An antibody Fv against a winged helix-turn-helix domain from Muribaculum intestinale

The surface covered by this antibody Fv, on a winged helix-turn-helix domain-containing protein from Muribaculum intestinale, was mostly helical. It combined an aromatic patch, a stretch bearing lysines and a glutamate, and the C-terminal tail. All structures and binding effects described here were computed, and none was tested experimentally.

Target sequence: MVPIFTKFFYPVLKFLESGTVQNLKSAVLYVSDYFNLSDEDCQEKIKSGRATKVYDRVQWTMTYLKAAGLIISPKRGRYVITSKGKEVLNSDVTELNQKDLCKVSPEFEDFFHGKN

Starting Fv: VH: DVQLQESGPSLVKPSQTLSLTCSVTGDSIIGKLFSWIRKFPGNRLEYMGYVNAADDVYYNPSLKSRISITRDTSKNQYYLDLNSVTTEDTATYYCANWGLYYWGQGTLVTVSA VL: DIVLTQSPATLSVTPGNSVSLSCRASQSVGTDLHWYQQKSHESPRLLIKYASTRMSGIPSRFSGSGSGTDFTLSINSVETEDFGMYFCQQDDTDDWTFGGGTKLEIK

Predicted complex (target, then binder):
């Protein structure tokens, strides 16, 4: 079964820990293995049918991690971890959610809640 | 600025489904989360739940069997459905962003025969 | 469920005096405790996030303190526009709860 969206934050960030530039498809393959997803899980579509659930959640995860300053996108569809992202991984956490992103990133809190 | 506006019926009969819409202006709901909260007579607030950017939901366990929260990003709207209402569901219903920074004006829904 | 207990239930005050409102949690919520004001015929308004961080546009006479289970909202020199309901809210877990509120009213 495809996990809920927030379960993707940690393994996607972990995938990028080496500091090399990575693409979205490689991240999808990594998290599919990380979650031990079946072929049926990997084929499950979102309501619109335009993408798989796994692909959609990885893509949203990249958006959130970028908004939090934990990764950057040097080119469309390419991602690399920041020093802040590495600090989060060094803190012995094994899970992240949107509240955790707010706590480590004032920029994400502003993005996520909107500015007054 | 982001603004939220609740809409829907002000009167619902017992056993029916209460259906409300939250219309969001000034920002896109794509990638963001919005919540539903209600305030009972006597000033008690109850957090009802949210739907996230990937359509996962969180529901207050006291409502889990009766509640549905959905969204339509093309209309920039979130929705609340509460099934099998009783007079105890009479309340002012609010939509808000996930962190509860911005609240709509609220809409009073009375459940009465 | 984490129960938030607010006291007093009603607080009558003459404008110009200072007040403190209490919120106690049934278990530790760290600093994941927030304060809201709701005036008559208005929606709730976030005053203080994370126990002590005042929101932009909130007058400096409002301040918050505490952590764990005991939290305080202070209003120095209450003004007439401050009367209304005050709620605390915790979001340490997915089971978000509100306190029962304190009504601040003119003496």
């Amino acid at each position: 079964m495809v996990p809920i969206f927030t379960k993707f934050f940690y393994p996607v960030l972990k995938f990028l820990e080496s500091g090399t530039v990575q693409n979205l498809k490689s991240a999808v393959l990594y998290v599919s293995d990380y979650f031990n997803l079946s072929d049926e899980d990997c084929q499950e579509k979102i309501k619109s049918g335009r993408a798989t659930k796994v692909y959609d959640r990885v893509q949203w995860t990249m958006t959130y991690l970028k908004a939090a300053g934990l990764i950057i996108s040097p080119k469309r569809g390419r991602y690399v971890i920041t020093s802040k992202g590495k600090e989060v991984l060094n803190s012995d956490v094994t899970e992240l959610n949107q509240k955790d992103l707010c706590k480590v990133s004032p920029e994400f809190e502003d993005f996520f809640h909107g500015k007054n | 600025d982001v603004q939220l506006q609740e809409s829907g019926p002000s009167l619902v009969k017992p056993s029916q489904t209460l259906s409300l819409t939250c219309s969001v202006t000034g920002d896109s709901i794509i990638g963001k989360l919005f919540s539903w909260i209600r305030k009972f007579p006597g000033n008690r607030l109850e957090y009802m739940g949210y739907v996230n950017a990937a359509d996962d939901v969180y529901y207050n366990p006291s409502l889990k069997s009766r509640i549905s929260i959905t969204r339509d990003t093309s209309k920039n709207q979130y929705y609340l459905d509460l099934n099998s209402v009783t007079t105890e569901d009479t309340a002012t219903y609010y939509c808000a962003n996930w962190g509860l920074y911005y609240w709509g004006q609220g809409t009073l829904v009375t459940v009465s025969a | 469920d984490i129960v938030l207990t607010q006291s007093p239930a009603t607080l009558s005050v003459t404008p110009g005096n200072s007040v403190s409102l209490s919120c106690r949690a049934s278990q530790s919520v760290g600093t994941d405790l927030h304060w809201y004001q709701q005036k008559s015929h208005e929606s709730p308004r976030l005053l203080i996030k994370y126990a002590s961080t005042r929101m932009s546009g909130i007058p400096s006479r409002f301040s918050g303190s505490g952590s764990g289970t005991d939290f305080t909202l202070s209003i120095n020199s209450v003004e007439t526009e401050d009367f209304g309901m005050y709620f605390c809210q915790q979001d340490d877990t997915d089971d978000w709860t509100f306190g029962g509120g304190t009504k601040l009213e003119i003496k």

Numbering is sequential along each chain. H: and L: mark the binder's heavy and light chains, and unprefixed residues belong to the target. In the starting model, heavy-chain loops covered Phe5, Trp60, Tyr64, Phe112 and the tail, while the light chain paired charges with Lys99, Lys103 and Glu109. Each design was built on and compared with the template, the best design up to that point.

The first design carried H:K32V, replacing a CDR-H1 lysine that only grazed Tyr64, Phe111 and Phe112. In the modeled complex, it bound more favorably than the starting Fv and became the template. The valine nestled against Phe112 and His113, and H:Tyr102 shifted a backbone hydrogen bond from Gly114 to His113. A compact hydrophobic group probably suited these rings better than a long, charged one.

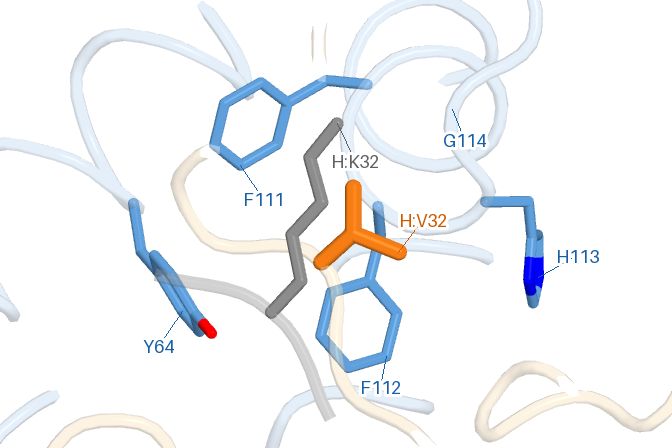
H:K32V near Tyr64, Phe111, Phe112 and His113, with the old side chain gray, the new one orange and target residues blue. Throughout, dashed lines are the polar contacts of just the one model drawn; the description keeps to bonds found in a majority of the models.

L:K49Y+L:Y50W changed a framework lysine that formed a salt bridge with Glu109 and a CDR-L2 tyrosine that brushed Lys99, Cys102, Lys103 and Glu109. With these mutations, engagement was predicted to be severely impaired. No reliable binding arrangement emerged. Losing the charge pair or crowding this polar edge with larger rings could have been responsible, but the two effects could not be separated.

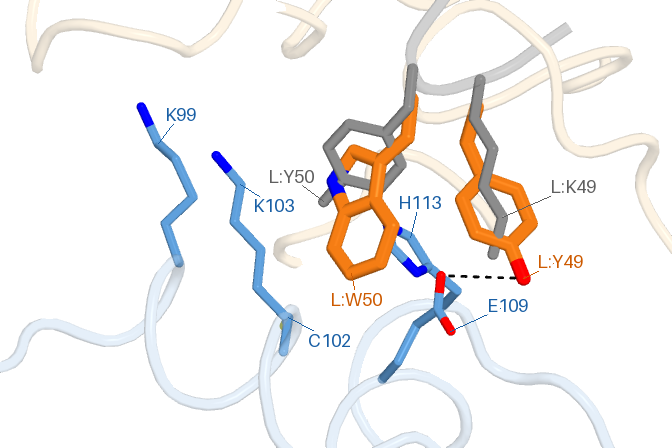
L:K49Y+L:Y50W beside Lys99, Cys102, Lys103, Glu109 and His113.

H:F34Y added a hydroxyl to a CDR-H1 phenylalanine that had no lasting contact with the target. The prediction came down to poorer binding. The tyrosine did not engage the target either, but H:Val32 lost its hold on Phe112 and His113, and H:Tyr102 lost its hydrogen bond to His113. The hydroxyl may have disturbed the packing that supported the loop.

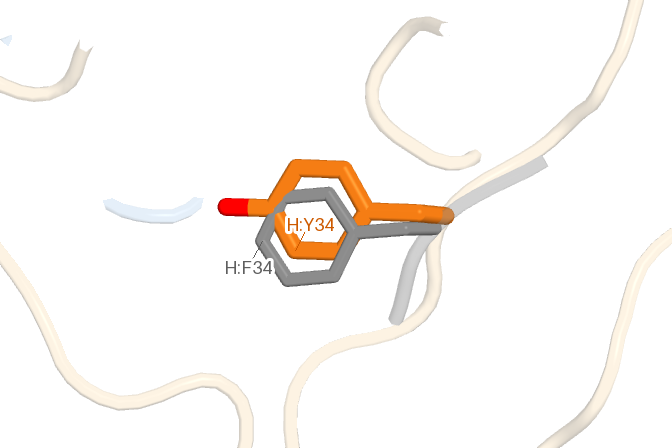
H:F34Y, with no target residue near enough to be drawn.

H:L33A+H:Y101P altered a CDR-H1 leucine resting on Phe112 and a CDR-H3 tyrosine that hydrogen-bonded to Glu109 and lay against His113. In the model, this variant bound far less favorably than the template. Alanine still reached Phe112 and proline still met His113, but the bond to Glu109 vanished, and CDR-H2 contacts with Phe5 and Arg57 were lost. Reduced hydrophobic bulk, the missing hydroxyl and proline's backbone constraint could all have contributed.

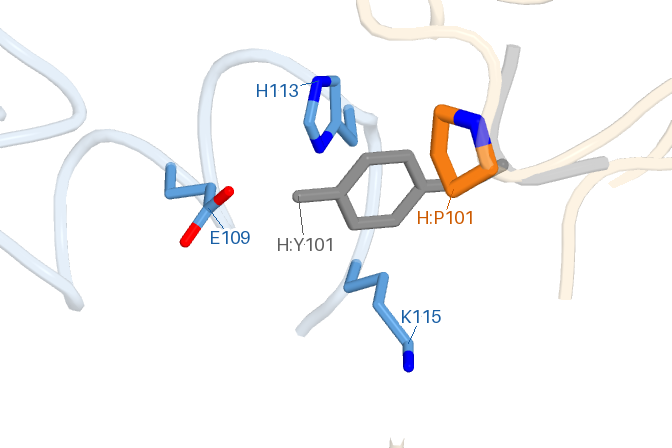
The H:Y101P site with Glu109, His113 and Lys115.

H:N52D+L:Y50V combined a change to the CDR-H2 asparagine lying against Phe5 with another to the light-chain tyrosine that skimmed Lys99 through Glu109. Engagement was expected to suffer greatly, and the complex could not be modeled with confidence. A negative charge beside the Phe5 ring may have been costly, although removing the light-chain ring could also have mattered.

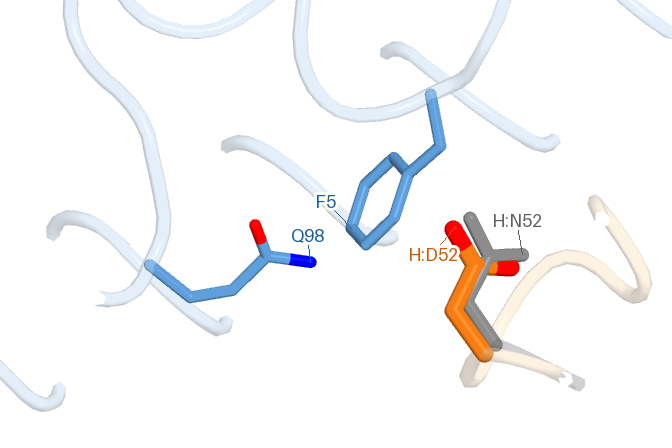
The H:N52D site with Phe5 and Gln98.

H:L33S put a small polar side chain in place of the leucine on Phe112. The computed result was weaker binding. Serine kept contact with Phe112 and added a hydrogen bond to Gln98, while H:Val32 slipped off His113 and H:Ala54 off Arg57. The new bond apparently did not make up for the lost hydrophobic bulk beside an aromatic ring.

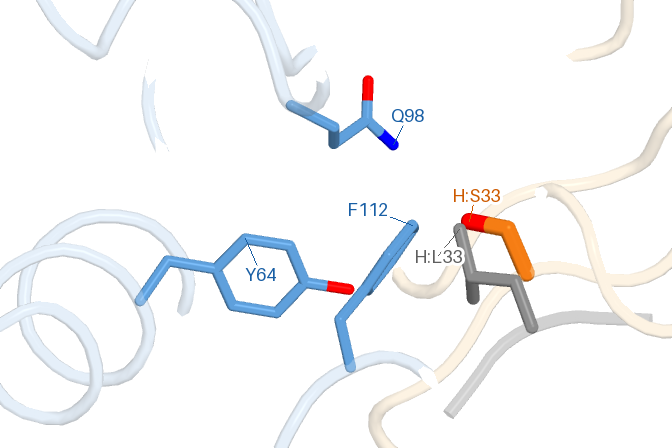
H:L33S among Tyr64, Gln98 and Phe112.

H:Y101L changed only the tyrosine that bridged Glu109 and His113. In the simulated complex, this variant bound much less favorably than the template, with no dependable placement on the target. Leucine offers neither a hydroxyl for the glutamate nor a flat ring for the histidine, which may explain the loss.

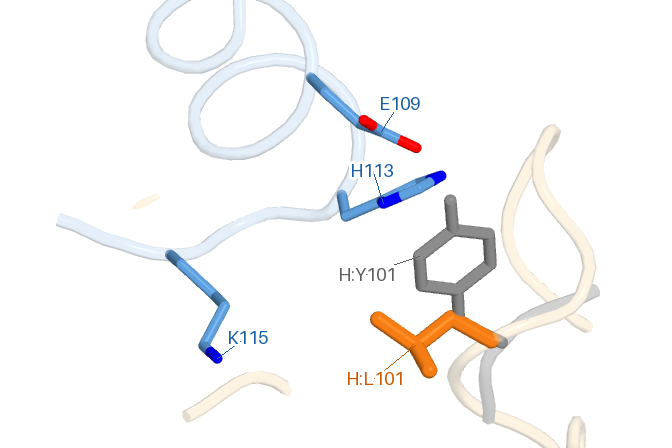
H:Y101L near Glu109, His113 and Lys115.

H:A53V enlarged a CDR-H2 alanine that sat against Trp60. With this mutation, engagement was predicted to be enhanced, and the design became the template, retaining H:K32V. Valine touched Phe5 as well as Trp60, and H:Trp98 regained a contact with Gln98 seen in the starting model. The added methyl groups probably filled space between the two aromatic rings.

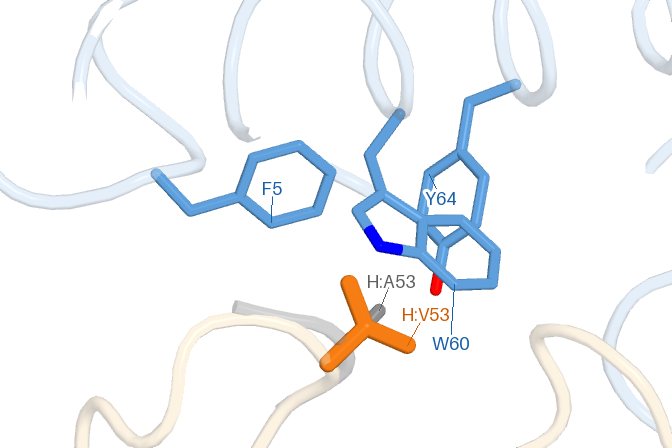
H:A53V with Phe5, Trp60 and Tyr64.

H:L33I+H:Y58F swapped the leucine on Phe112 for its isomer and removed the hydroxyl from a CDR-H2 tyrosine with no stable target contact. The predicted outcome was improved binding, and both mutations joined the template. Isoleucine stayed on Phe112, H:Phe58 remained clear of the target, and H:Asn97 gained a hydrogen bond to the backbone of His113. Isoleucine may have kept the hydrophobic bulk in a better-fitting shape, but neither mutation was tried alone, so the gain belonged to the pair.

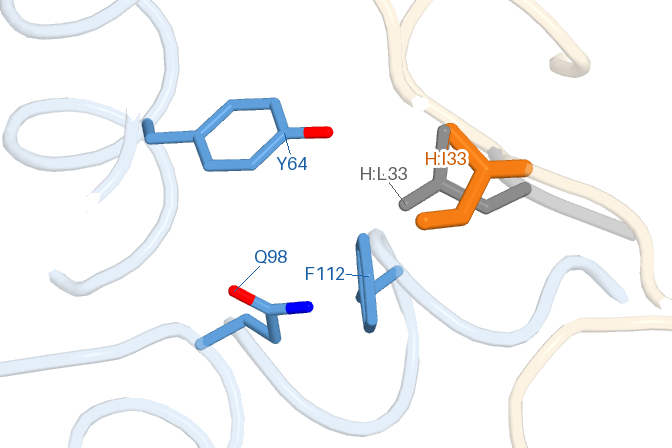
The H:L33I site with Tyr64, Gln98 and Phe112.

H:Y50N+H:A54G shortened two CDR-H2 residues, a tyrosine hydrogen-bonded to Gln98 and an alanine touching Phe5 and Arg57. In the model, the variant bound far less favorably than the template. Asparagine made no persistent target contact, and glycine only skimmed Arg57. The heavy-chain N-terminus also let go of Lys115 and Asn116, which it held in the template. Both mutations removed direct contacts, and glycine may have loosened the loop, but their shares of the loss were unresolved.

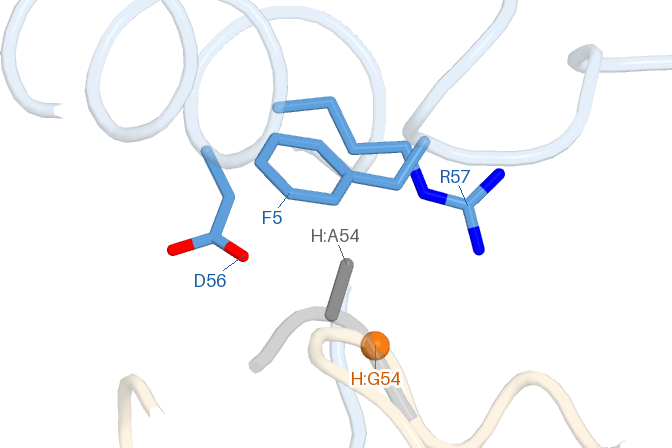
The H:A54G site with the target's Phe5, Asp56 and Arg57.

L:D91F replaced a CDR-L3 aspartate that held Lys99 through a salt bridge and a backbone hydrogen bond. Engagement was expected to be roughly preserved, and the template stayed unchanged. Phenylalanine kept the backbone bond and lay against Lys99, while L:Tyr50 gained a hydrogen bond to Glu109 and the backbone of L:Asp92 gained one to Lys99. These contacts may have offset the lost charge pair. The heavy-chain N-terminus again released the tail, suggesting that this grip was not essential.

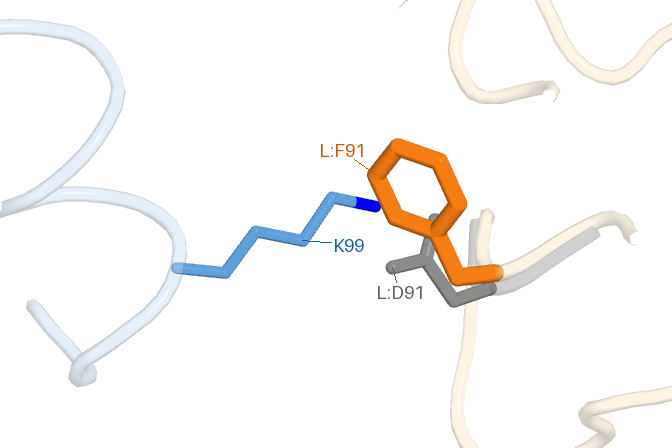
L:D91F beside Lys99.

H:N52Y introduced a large ring at the asparagine against Phe5. The computed result was much poorer binding, without a trustworthy model of the complex. The space beside Phe5 was probably too tight for tyrosine. Together with the earlier aspartate design, this suggested a preference for a small, neutral residue.

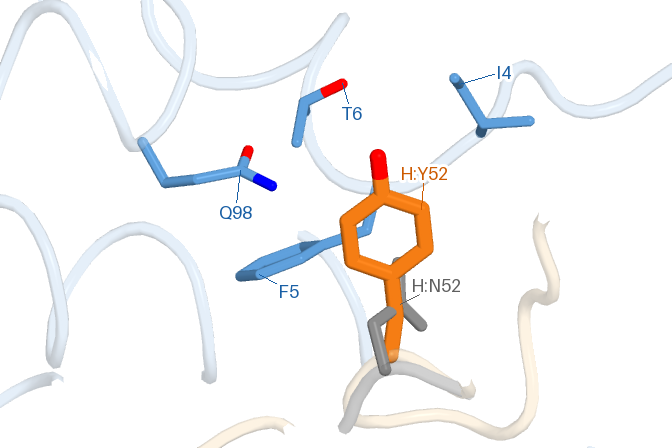
H:N52Y near Ile4, Phe5, Thr6 and Gln98.

H:V53P replaced the valine that touched Phe5 and Trp60. In the simulation, this variant bound far less favorably than the template and found no convincing position on the target. Although close to valine in size, proline lacks a backbone amide hydrogen and restricts backbone angles, so it may have distorted CDR-H2.

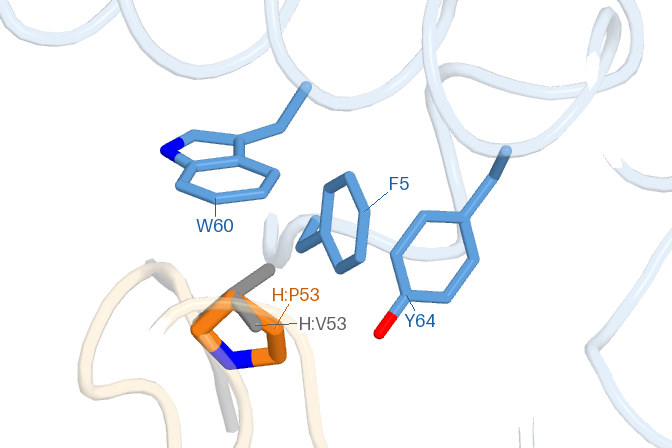
H:V53P with Phe5, Trp60 and Tyr64.

H:Y101T returned to the tyrosine that hydrogen-bonded to Glu109 and rested against both Glu109 and His113. With threonine there, engagement was predicted to be impaired. It formed a hydrogen bond to the His113 backbone but no longer reached Glu109, and the N-terminal grip on the tail was lost. Like leucine and proline, it probably could not match tyrosine's combination of ring and far-reaching hydroxyl.

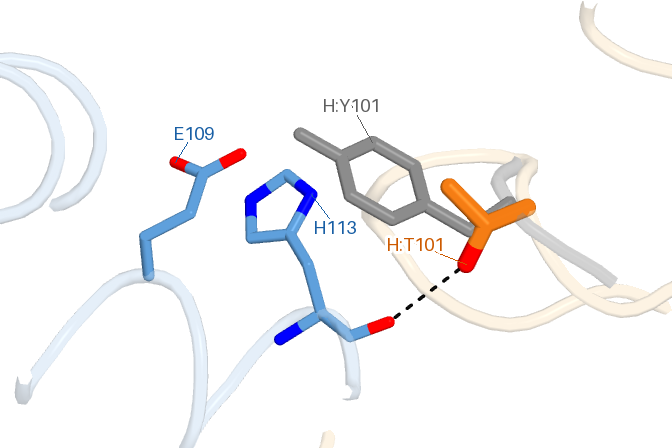
H:Y101T beside Glu109 and His113.

H:V53P+L:D92N paired proline at the valine on Phe5 and Trp60 with a change to a CDR-L3 aspartate that only brushed Lys99. The prediction amounted to much poorer binding. Here proline still touched both rings, and asparagine remained marginal to Lys99. The N-terminal tail contacts disappeared, but they had also done so without penalty in L:D91F, so the contacts explained little. Given its result alone, proline was the likelier cause.

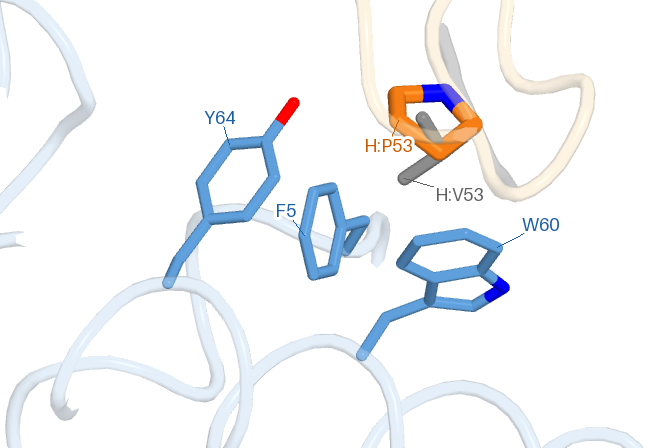
The H:V53P site with Phe5, Trp60 and Tyr64.

The best design overall carried H:K32V+H:L33I+H:A53V+H:Y58F, with the light chain unchanged. It was predicted to bind far better than the starting Fv, and its interface was modeled with confidence.

Final Fv: VH: DVQLQESGPSLVKPSQTLSLTCSVTGDSIIGVIFSWIRKFPGNRLEYMGYVNVADDVFYNPSLKSRISITRDTSKNQYYLDLNSVTTEDTATYYCANWGLYYWGQGTLVTVSA VL: DIVLTQSPATLSVTPGNSVSLSCRASQSVGTDLHWYQQKSHESPRLLIKYASTRMSGIPSRFSGSGSGTDFTLSINSVETEDFGMYFCQQDDTDDWTFGGGTKLEIK

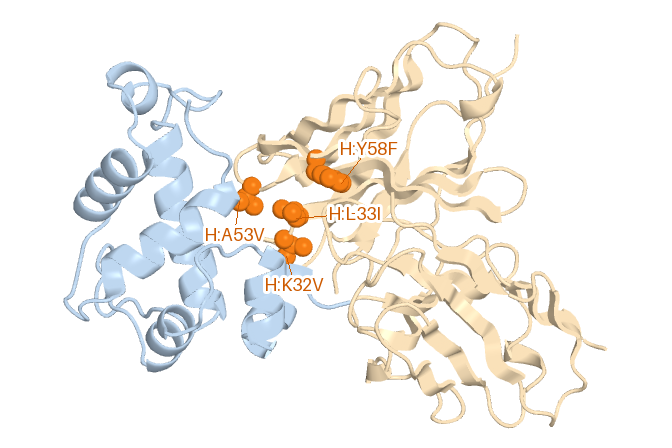
The whole final complex, with the target pale blue, the binder pale orange and side chains that differ from the start as orange spheres.

The predictions favored compact, branched hydrophobic side chains against the target's aromatic residues: valine at H:32 and isoleucine or leucine at H:33 against Phe112, and valine at H:53 against Phe5 and Trp60. They also favored keeping the small, neutral H:Asn52 beside Phe5 and the tyrosine at H:101, which spanned Glu109 and His113. The best model further relied on H:Tyr50 at Gln98, H:Ala54 at Phe5, H:Trp98 against Lys99 and Phe112, and salt bridges from H:Asp56 to Arg57, L:Asp32 to Lys99 and Lys103, and L:Lys49 to Glu109, though none of these was varied alone. L:91 accepted either aspartate or phenylalanine beside Lys99. The predictions argued against proline at H:53, a bulky ring at H:52, serine at H:33, a hydroxyl on H:Phe34 and nonaromatic replacements for H:Tyr101.